Fitting a minibinder to an MnmA-like domain

A stretch of beta strand rich in glycine gives a binder few side chains to hold. The site on this target, a tRNA-specific 2-thiouridylase MnmA-like C-terminal domain-containing protein from Gammaproteobacteria, combines such a stretch with hydrophobic, aromatic and charged residues. The chemical problem is to cover the oily parts without cutting polar groups off from water and leaving them unpartnered.

The target sequence is: MLYVVQGKDNPKLWKNIVSVSELHLINETSLLNNNYTASIRYRSQDTPVKVTQNENGYIFEFSAPQWAPAVGQSLVLFHENECLGGGVISEIH

The binder, 63 residues with two helices joined by a loop, starts as: MPEIARQIREAERRKAEFERQLREVAQANGGRRPNPKDGLRAIELIQLADAQARRIRRLRALQ

Modelled complex:
């Protein structure tokens, strides 16, 4: 039977590293902790993420691949179930 | 240039207002993950704040 393959079984669409140019944090927060989670879709589970700041913004490395992240998509950041804010994906690695 | 500086201050005010509204959405949800309706609003506010951030960066490059 021929069927249209949904992109979730295409391994090239699974990515775990994205860049965000600016974070819009709702409180003054230091990003020195290692216990962040993030979501790129409001319905998806929060996934553990390592956040590193560089000269161009922030790099988010998810502990598990995310399906088909896109430039222009929002990322929401959490710490111990507290919503910290978010940003807009500027680059996918 | 005084006009560029004025536009930067206006964009900074708009960005701060969107960030304030984002804080209100989080507070209405106990500081945690928003319900689905408020989650879509939070995503919209992040987009609006980021648009102002991009405008600020563009304007600063002109100074």
């Amino acid at each position: 039977m021929l069927y249209v393959v949904q992109g979730k079984d295409n391994p090239k669409l699974w990515k775990n590293i994205v860049s965000v140019s600016e974070l819009h944090l709702i409180n003054e927060t230091s990003l020195l902790n290692n216990n962040y989670t993030a979501s790129i879709r409001y319905r998806s589970q929060d996934t553990p993420v390592k956040v590193t700041q560089n000269e161009n913004g922030y790099i988010f490395e998810f502990s598990a691949p995310q399906w088909a992240p896109a430039v222009g998509q929002s990322l929401v950041l959490f710490h111990e179930n507290e919503c910290l804010g978010g940003g807009v994906i500027s680059e996918i690695h | 240039m005084p006009e560029i500086a004025r536009q930067i201050r206006e964009a900074e005010r708009r960005k701060a207002e969107f960030e304030r509204q984002l804080r209100e959405v989080a507070q209405a949800n106990g500081g945690r993950r928003p319900n689905p309706k408020d989650g879509l609003r939070a995503i919209e506010l992040i987009q609006l704040a980021d648009a102002q951030a991009r405008r600020i960066r563009r304007l600063r490059a002109l100074q």

Every structure and binding effect described here is computed rather than measured. Each mutant is built on the best design so far, called the reference, and compared with it.

The predicted binding call for G31W with R57N is a loss. In the binder's loop, W31 keeps the backbone hydrogen bond to target C83 and adds packing against target I26 and E82. On helix 2, however, N57 gives up the salt bridge to target E22, and binder K15 loses its bridge to the same glutamate. The lost charge pairing may outweigh the new packing, though neither replacement is tested alone. The starting design remains the reference.

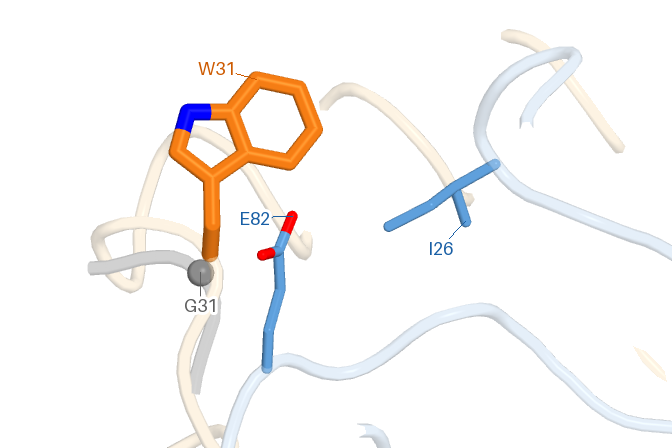
G31W beside target I26 and E82, with the old side chain gray, the new one orange and target residues blue. In every panel, a dashed line is a polar contact in that particular model; only those that persist from model to model count as bonds in the text.

With the reference as the baseline, I46S sharply lowers predicted affinity. On helix 2, the isoleucine lies against target G86 and G87, whereas the serine mutant cannot be placed reliably on the target. Glycines leave the strand's backbone open to a bulky hydrophobic side chain, and serine is probably too small and polar to cover it.

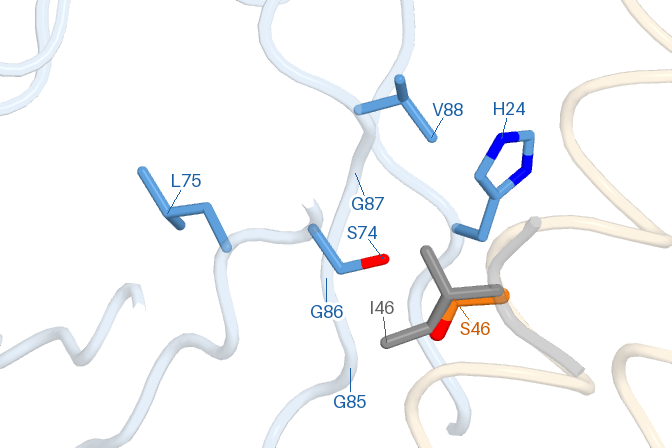
I46S laid onto the earlier design's pose, near target S74, G85, G86 and G87.

For L40W, the computed verdict is an impaired binder. The helix 2 leucine rests against target Y42, but the tryptophan finds no lasting partner on the target. Its large ring apparently adds hydrophobic surface that the interface does not use.

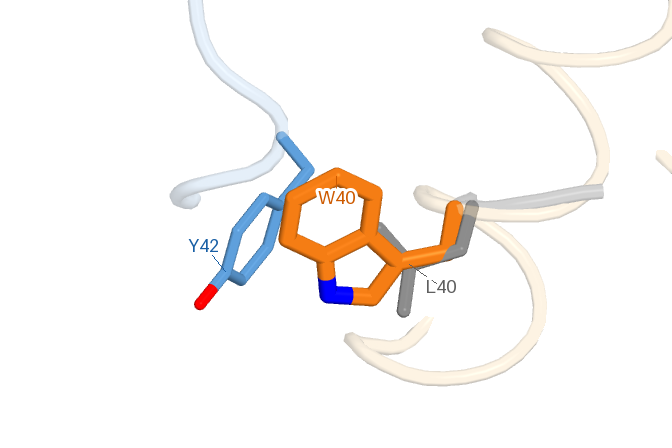
L40W shown with target Y42.

Consider P36T, which leaves predicted affinity about where it was. Proline, at the start of helix 2, leans on target Y42, and threonine only grazes that ring. This particular contact seems to contribute little, and the reference keeps its proline.

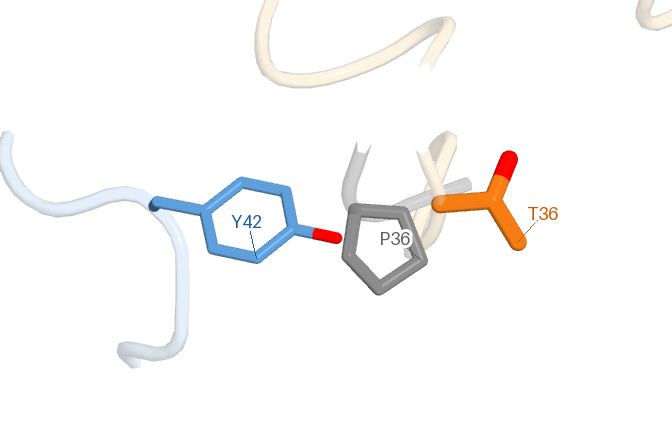
P36T shown with target Y42.

The modelled binding call for L40E is a gain. Like tryptophan, glutamate gives up the leucine's contact with target Y42 and makes no steady one of its own, but here the backbone of binder P34 gains a hydrogen bond to that tyrosine. A plausible reading is that position 40 suits a side chain at ease in water, letting the nearby loop settle. This mutant becomes the reference.

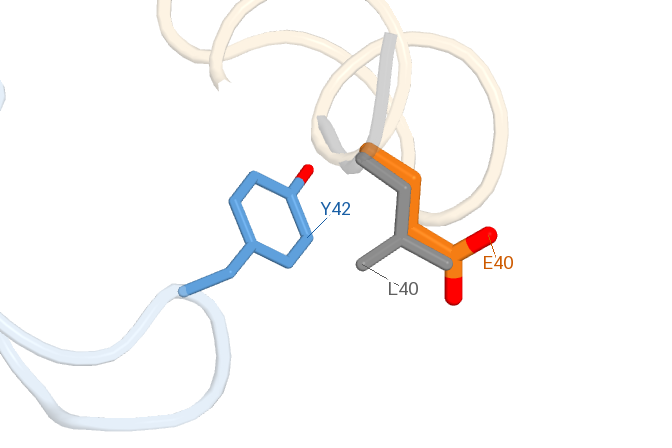
L40E shown with target Y42.

Against that new baseline, A53S keeps predicted affinity roughly level. The helix 2 alanine only brushes target E22 and H24, while serine forms a hydrogen bond to E22. That bond may be worth little more than the bonds to water it displaces. The replacement is not kept.

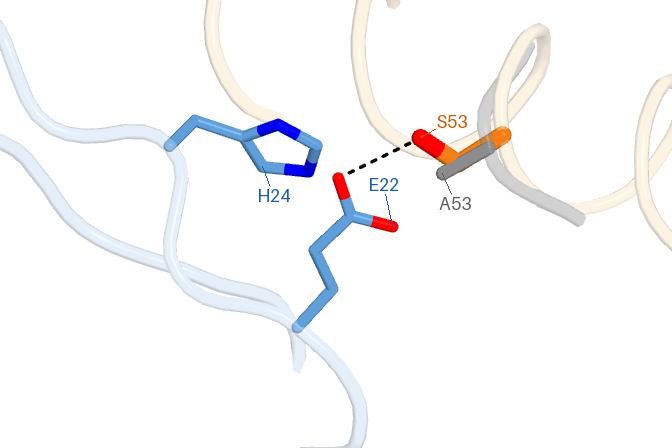
A53S beside target E22 and H24.

The verdict on R33Q is a weaker predicted binder. From the loop, arginine forms a salt bridge with target D46, donates a hydrogen bond to the backbone of target Y42 and lies against target F78. Glutamine retains only the F78 contact, and binder P34 also loses its bond to Y42. Binder A26 picks up packing on target C83, but that seems a poor exchange for arginine's reach and charge.

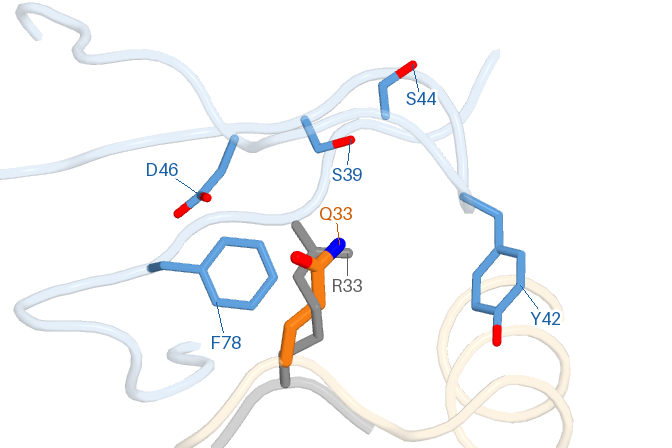
R33Q among target Y42, S44, D46 and F78.

Take L22A: relative to the reference, expected affinity falls steeply. The leucine on helix 1 packs against target I26, and with alanine no trustworthy bound arrangement emerges. A lone methyl group probably cannot fill the space between the helix and this hydrophobic part of the target.

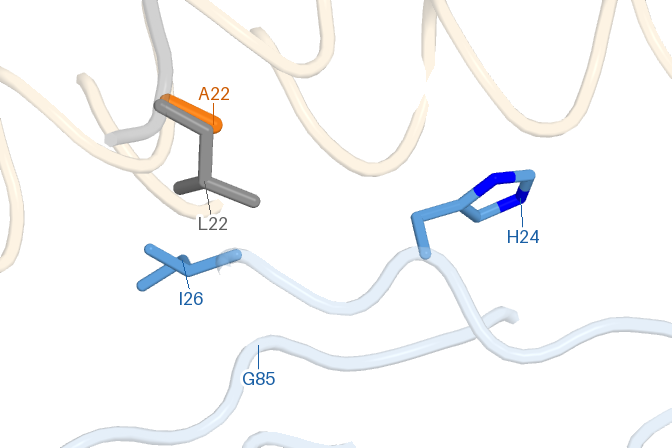
L22A laid onto the earlier design's pose, with target H24, I26 and G85.

For G30K, the computed binding call is a gain. The loop glycine has no persistent target contact, and lysine just skims target E82. Nearby, binder G31 trades its backbone bond with target C83 for one with E82, and binder R33 packs against target D46, while binder E19 stops packing on target H24. So light a lysine contact hardly explains the result, which may come from a shift in the loop once the flexible glycine is gone. G30K joins L40E in the reference.

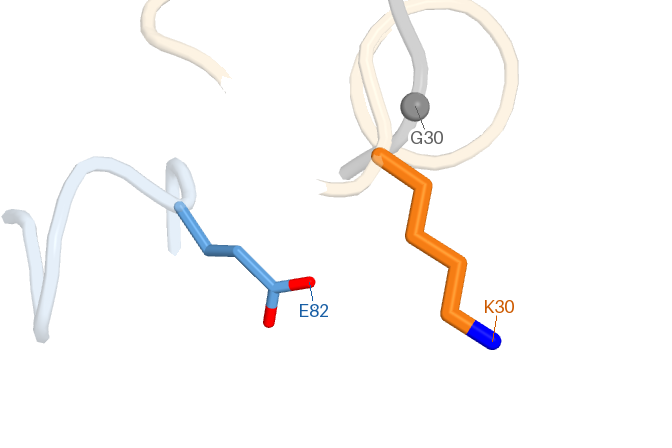
G30K beside target E82.

Compared with this reference, A26L with Q27R raises predicted affinity. Both sit on helix 1. Where alanine scarcely reaches target I26 and C83, leucine packs against both. Where glutamine has no stable contact, arginine lies along target I26 and hydrogen bonds to its backbone, a bond that binder R23 gives up. Binder L22 moves from target I26 to H24, and binder I46 extends to target G85. Fuller coverage of the hydrophobic patch is a likely reason, but the credit belongs to the pair, and both are carried forward.

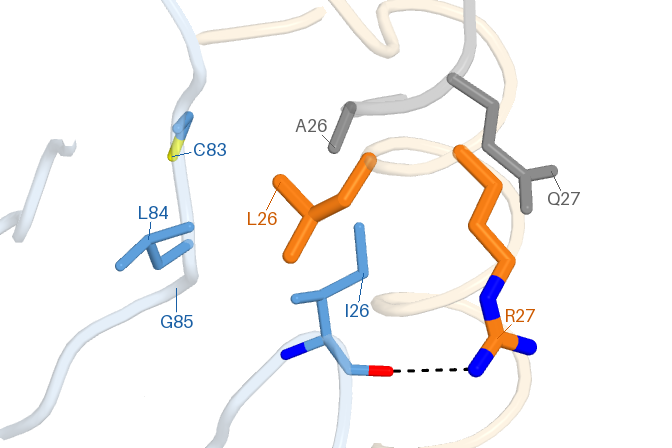
A26L and Q27R with target I26, C83, L84 and G85.

For I43W, the modelled verdict is a severely impaired binder. The helix 2 isoleucine sits against target Y42 and V76, and tryptophan touches these plus target R41 and S74. Meanwhile binder R33 loses its backbone bond to target N81, binder P34 leaves target C83, and binder R27 stops packing on target I26. The ring appears too large for the space, making its own contacts at the expense of the fit elsewhere.

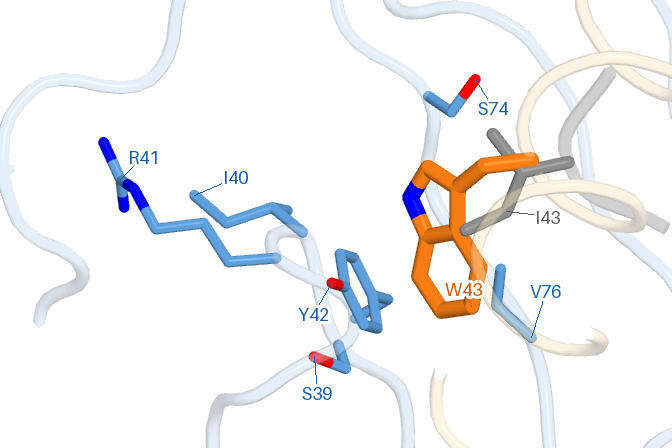
I43W among target R41, Y42, S74 and V76.

Consider R33Y, which lowers expected affinity. Tyrosine packs against target Y42, V76, F78 and C83, but makes none of the arginine's polar bonds. Neighboring binder R32 takes over the salt bridge to target D46 and the backbone bond to target N81, though not the bond to the Y42 backbone. Together with R33Q, this suggests that the loop fits best with arginine at position 33 itself.

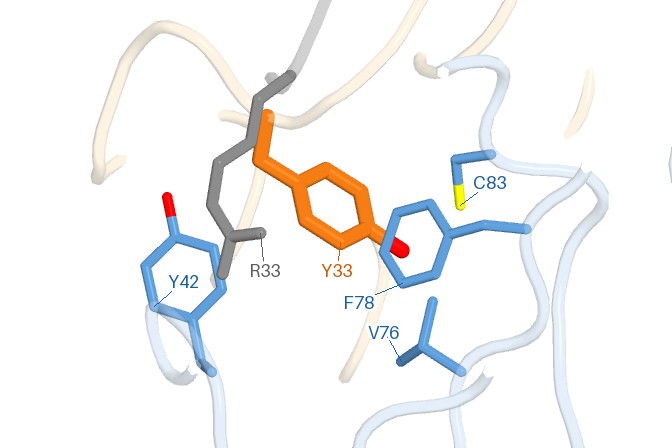
R33Y with target Y42, V76, F78 and C83, the old binder laid onto the new pose.

The predicted binding call for E19R is essentially no change. On helix 1, glutamate hydrogen bonds to target H24 but sits near the like charge of target E22. Arginine keeps the H24 bond, packs on that ring, forms salt bridges with target E22 and E28, and bonds to the backbone of target L23. The contacts do not explain the flat result, although ordering a long side chain and stripping its water may offset them. The reference retains E19.

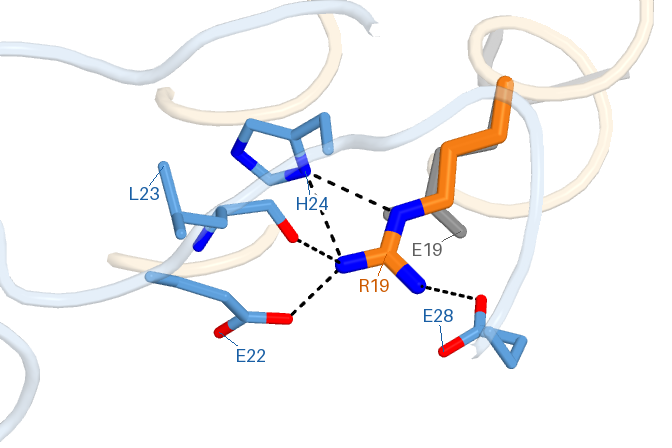
E19R among target E22, L23, H24 and E28.

Set against the reference, K30L holds computed affinity near baseline. Lysine skims target E82, and leucine makes similarly faint contact with target I26 and E82. A positive charge therefore seems unnecessary here, which fits the idea that the earlier benefit came from replacing glycine. Lysine stays.

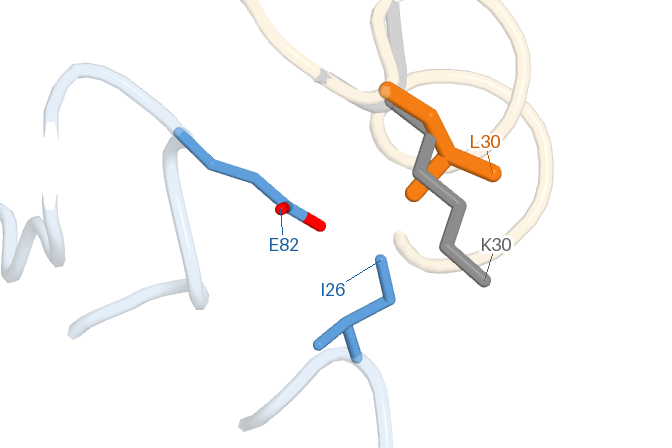
K30L beside target I26 and E82.

The verdict on K15D is a poorer predicted binder. The helix 1 lysine forms a salt bridge with target E22, whereas aspartate engages nothing on the target consistently. Binder A53 and R57 gain packing on that glutamate, and binder R27 loses its packing on target I26. The simplest inference is that a short acidic side chain cannot stand in for a long basic one opposite an acid.

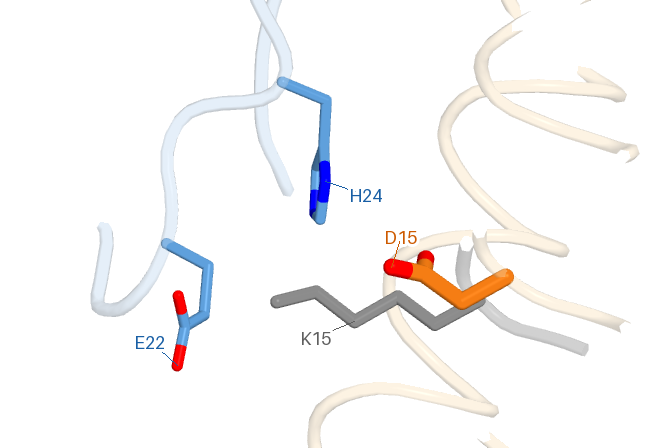
K15D with target E22 and H24.

Take L22I with R23H: modelled affinity drops below that of the reference. Leucine packs against target H24, but isoleucine only brushes target H24 and I26. Histidine keeps the arginine's packing on I26, yet binder R27 loses both its packing and its hydrogen bond there. A new salt bridge from binder E40 to target R43 does not make up the difference. Helix 1 may seat less well with isoleucine's branch so near the backbone, though either replacement could be responsible.

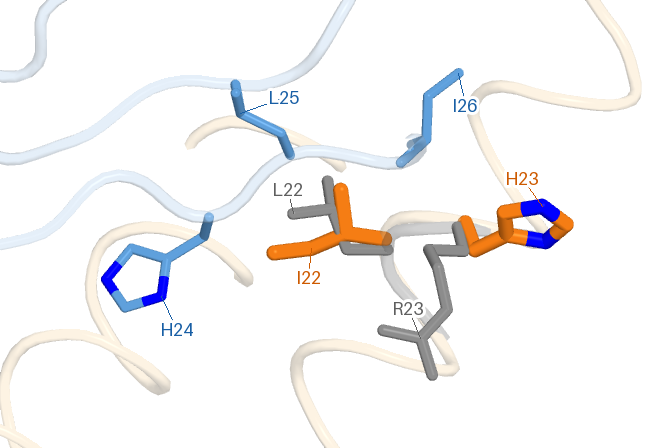
L22I and R23H with target H24, L25 and I26.

For I43V, the computed binding call is about even. Valine keeps the contact with target Y42 and loses the one with target V76, while binder E40 again pairs with target R43. Position 43 seems to tolerate a small trim much better than the bulk of tryptophan. The reference keeps isoleucine.

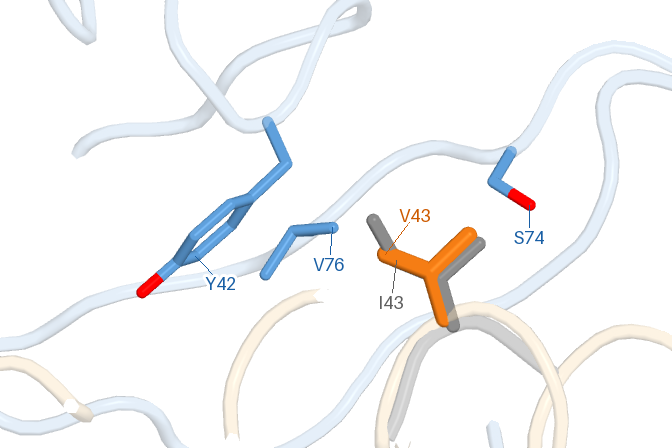
I43V with target Y42, S74 and V76.

With the reference as the baseline, P34G lowers predicted affinity. The loop proline rests on target C83 and hydrogen bonds through its backbone to target Y42, and glycine does neither. Binder R33 also loses its hydrogen bonds to target Y42 and N81, although binder G31 regains its bond to C83. Proline's rigid ring probably holds this part of the loop in a shape that matches the target.

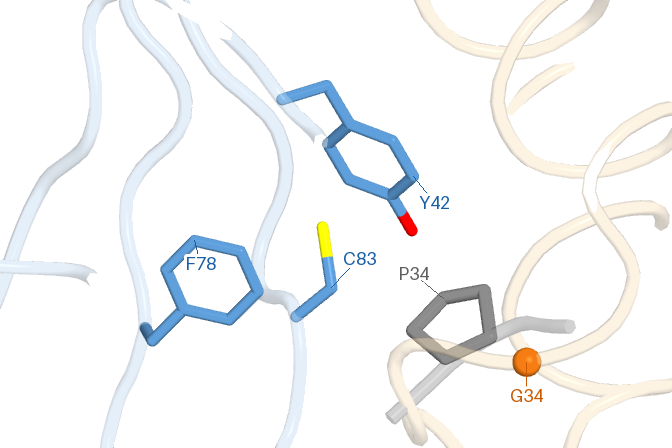
P34G with target Y42, F78 and C83.

For L26K, the predicted verdict is a much weaker binder. Leucine covers target I26 and C83, while the lysine mutant has no dependable bound pose. Since earlier designs manage with alanine here, the likely trouble is a charge pressed against a hydrophobic patch, beyond any loss of packing.

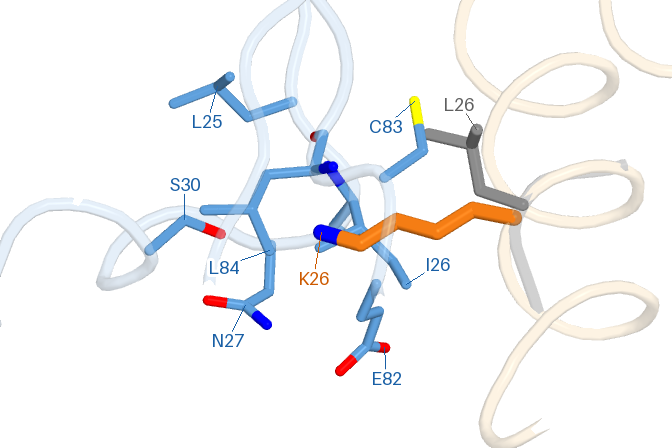
L26K laid onto the earlier design's pose, near target I26, E82, C83 and L84.

The best design overall carries A26L, Q27R, G30K and L40E. It is predicted to bind far better than the start, and its interface is modelled with confidence.

Its sequence is: MPEIARQIREAERRKAEFERQLREVLRANKGRRPNPKDGERAIELIQLADAQARRIRRLRALQ

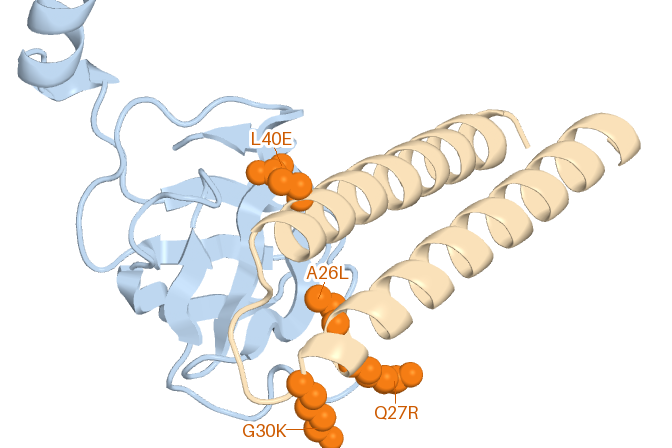
The whole final complex, with the target pale blue, the binder pale orange and the side chains that differ from the start as orange spheres.

The predictions favor a binder with well-fitted aliphatic side chains at the center of its interface: isoleucine at 46 over target G85 to G87, leucines at 22 and 26 across target H24, I26 and C83, and isoleucine or valine at 43 beside target Y42. Arginine at 27, tested only alongside leucine at 26, adds a bond to the target backbone. In the loop, they favor arginine at 33 facing target D46 and Y42, proline at 34, and lysine or leucine over glycine at 30.

Around that center, they favor glutamate at binder position 40 and keeping binder K15 and R57 opposite target E22, though the evidence for R57 comes from a double replacement. Binder Q47 and D50 hydrogen bond to the target in both the starting and final models, but are untested. The things to avoid are small side chains at 22 or 46, a charge at 26, tryptophan at 40 or 43, an acid at 15 and glycine at 34. Extra polar bonds from positions 19 and 53 bring no clear predicted benefit, so a snug hydrophobic fit and a well-shaped loop come first.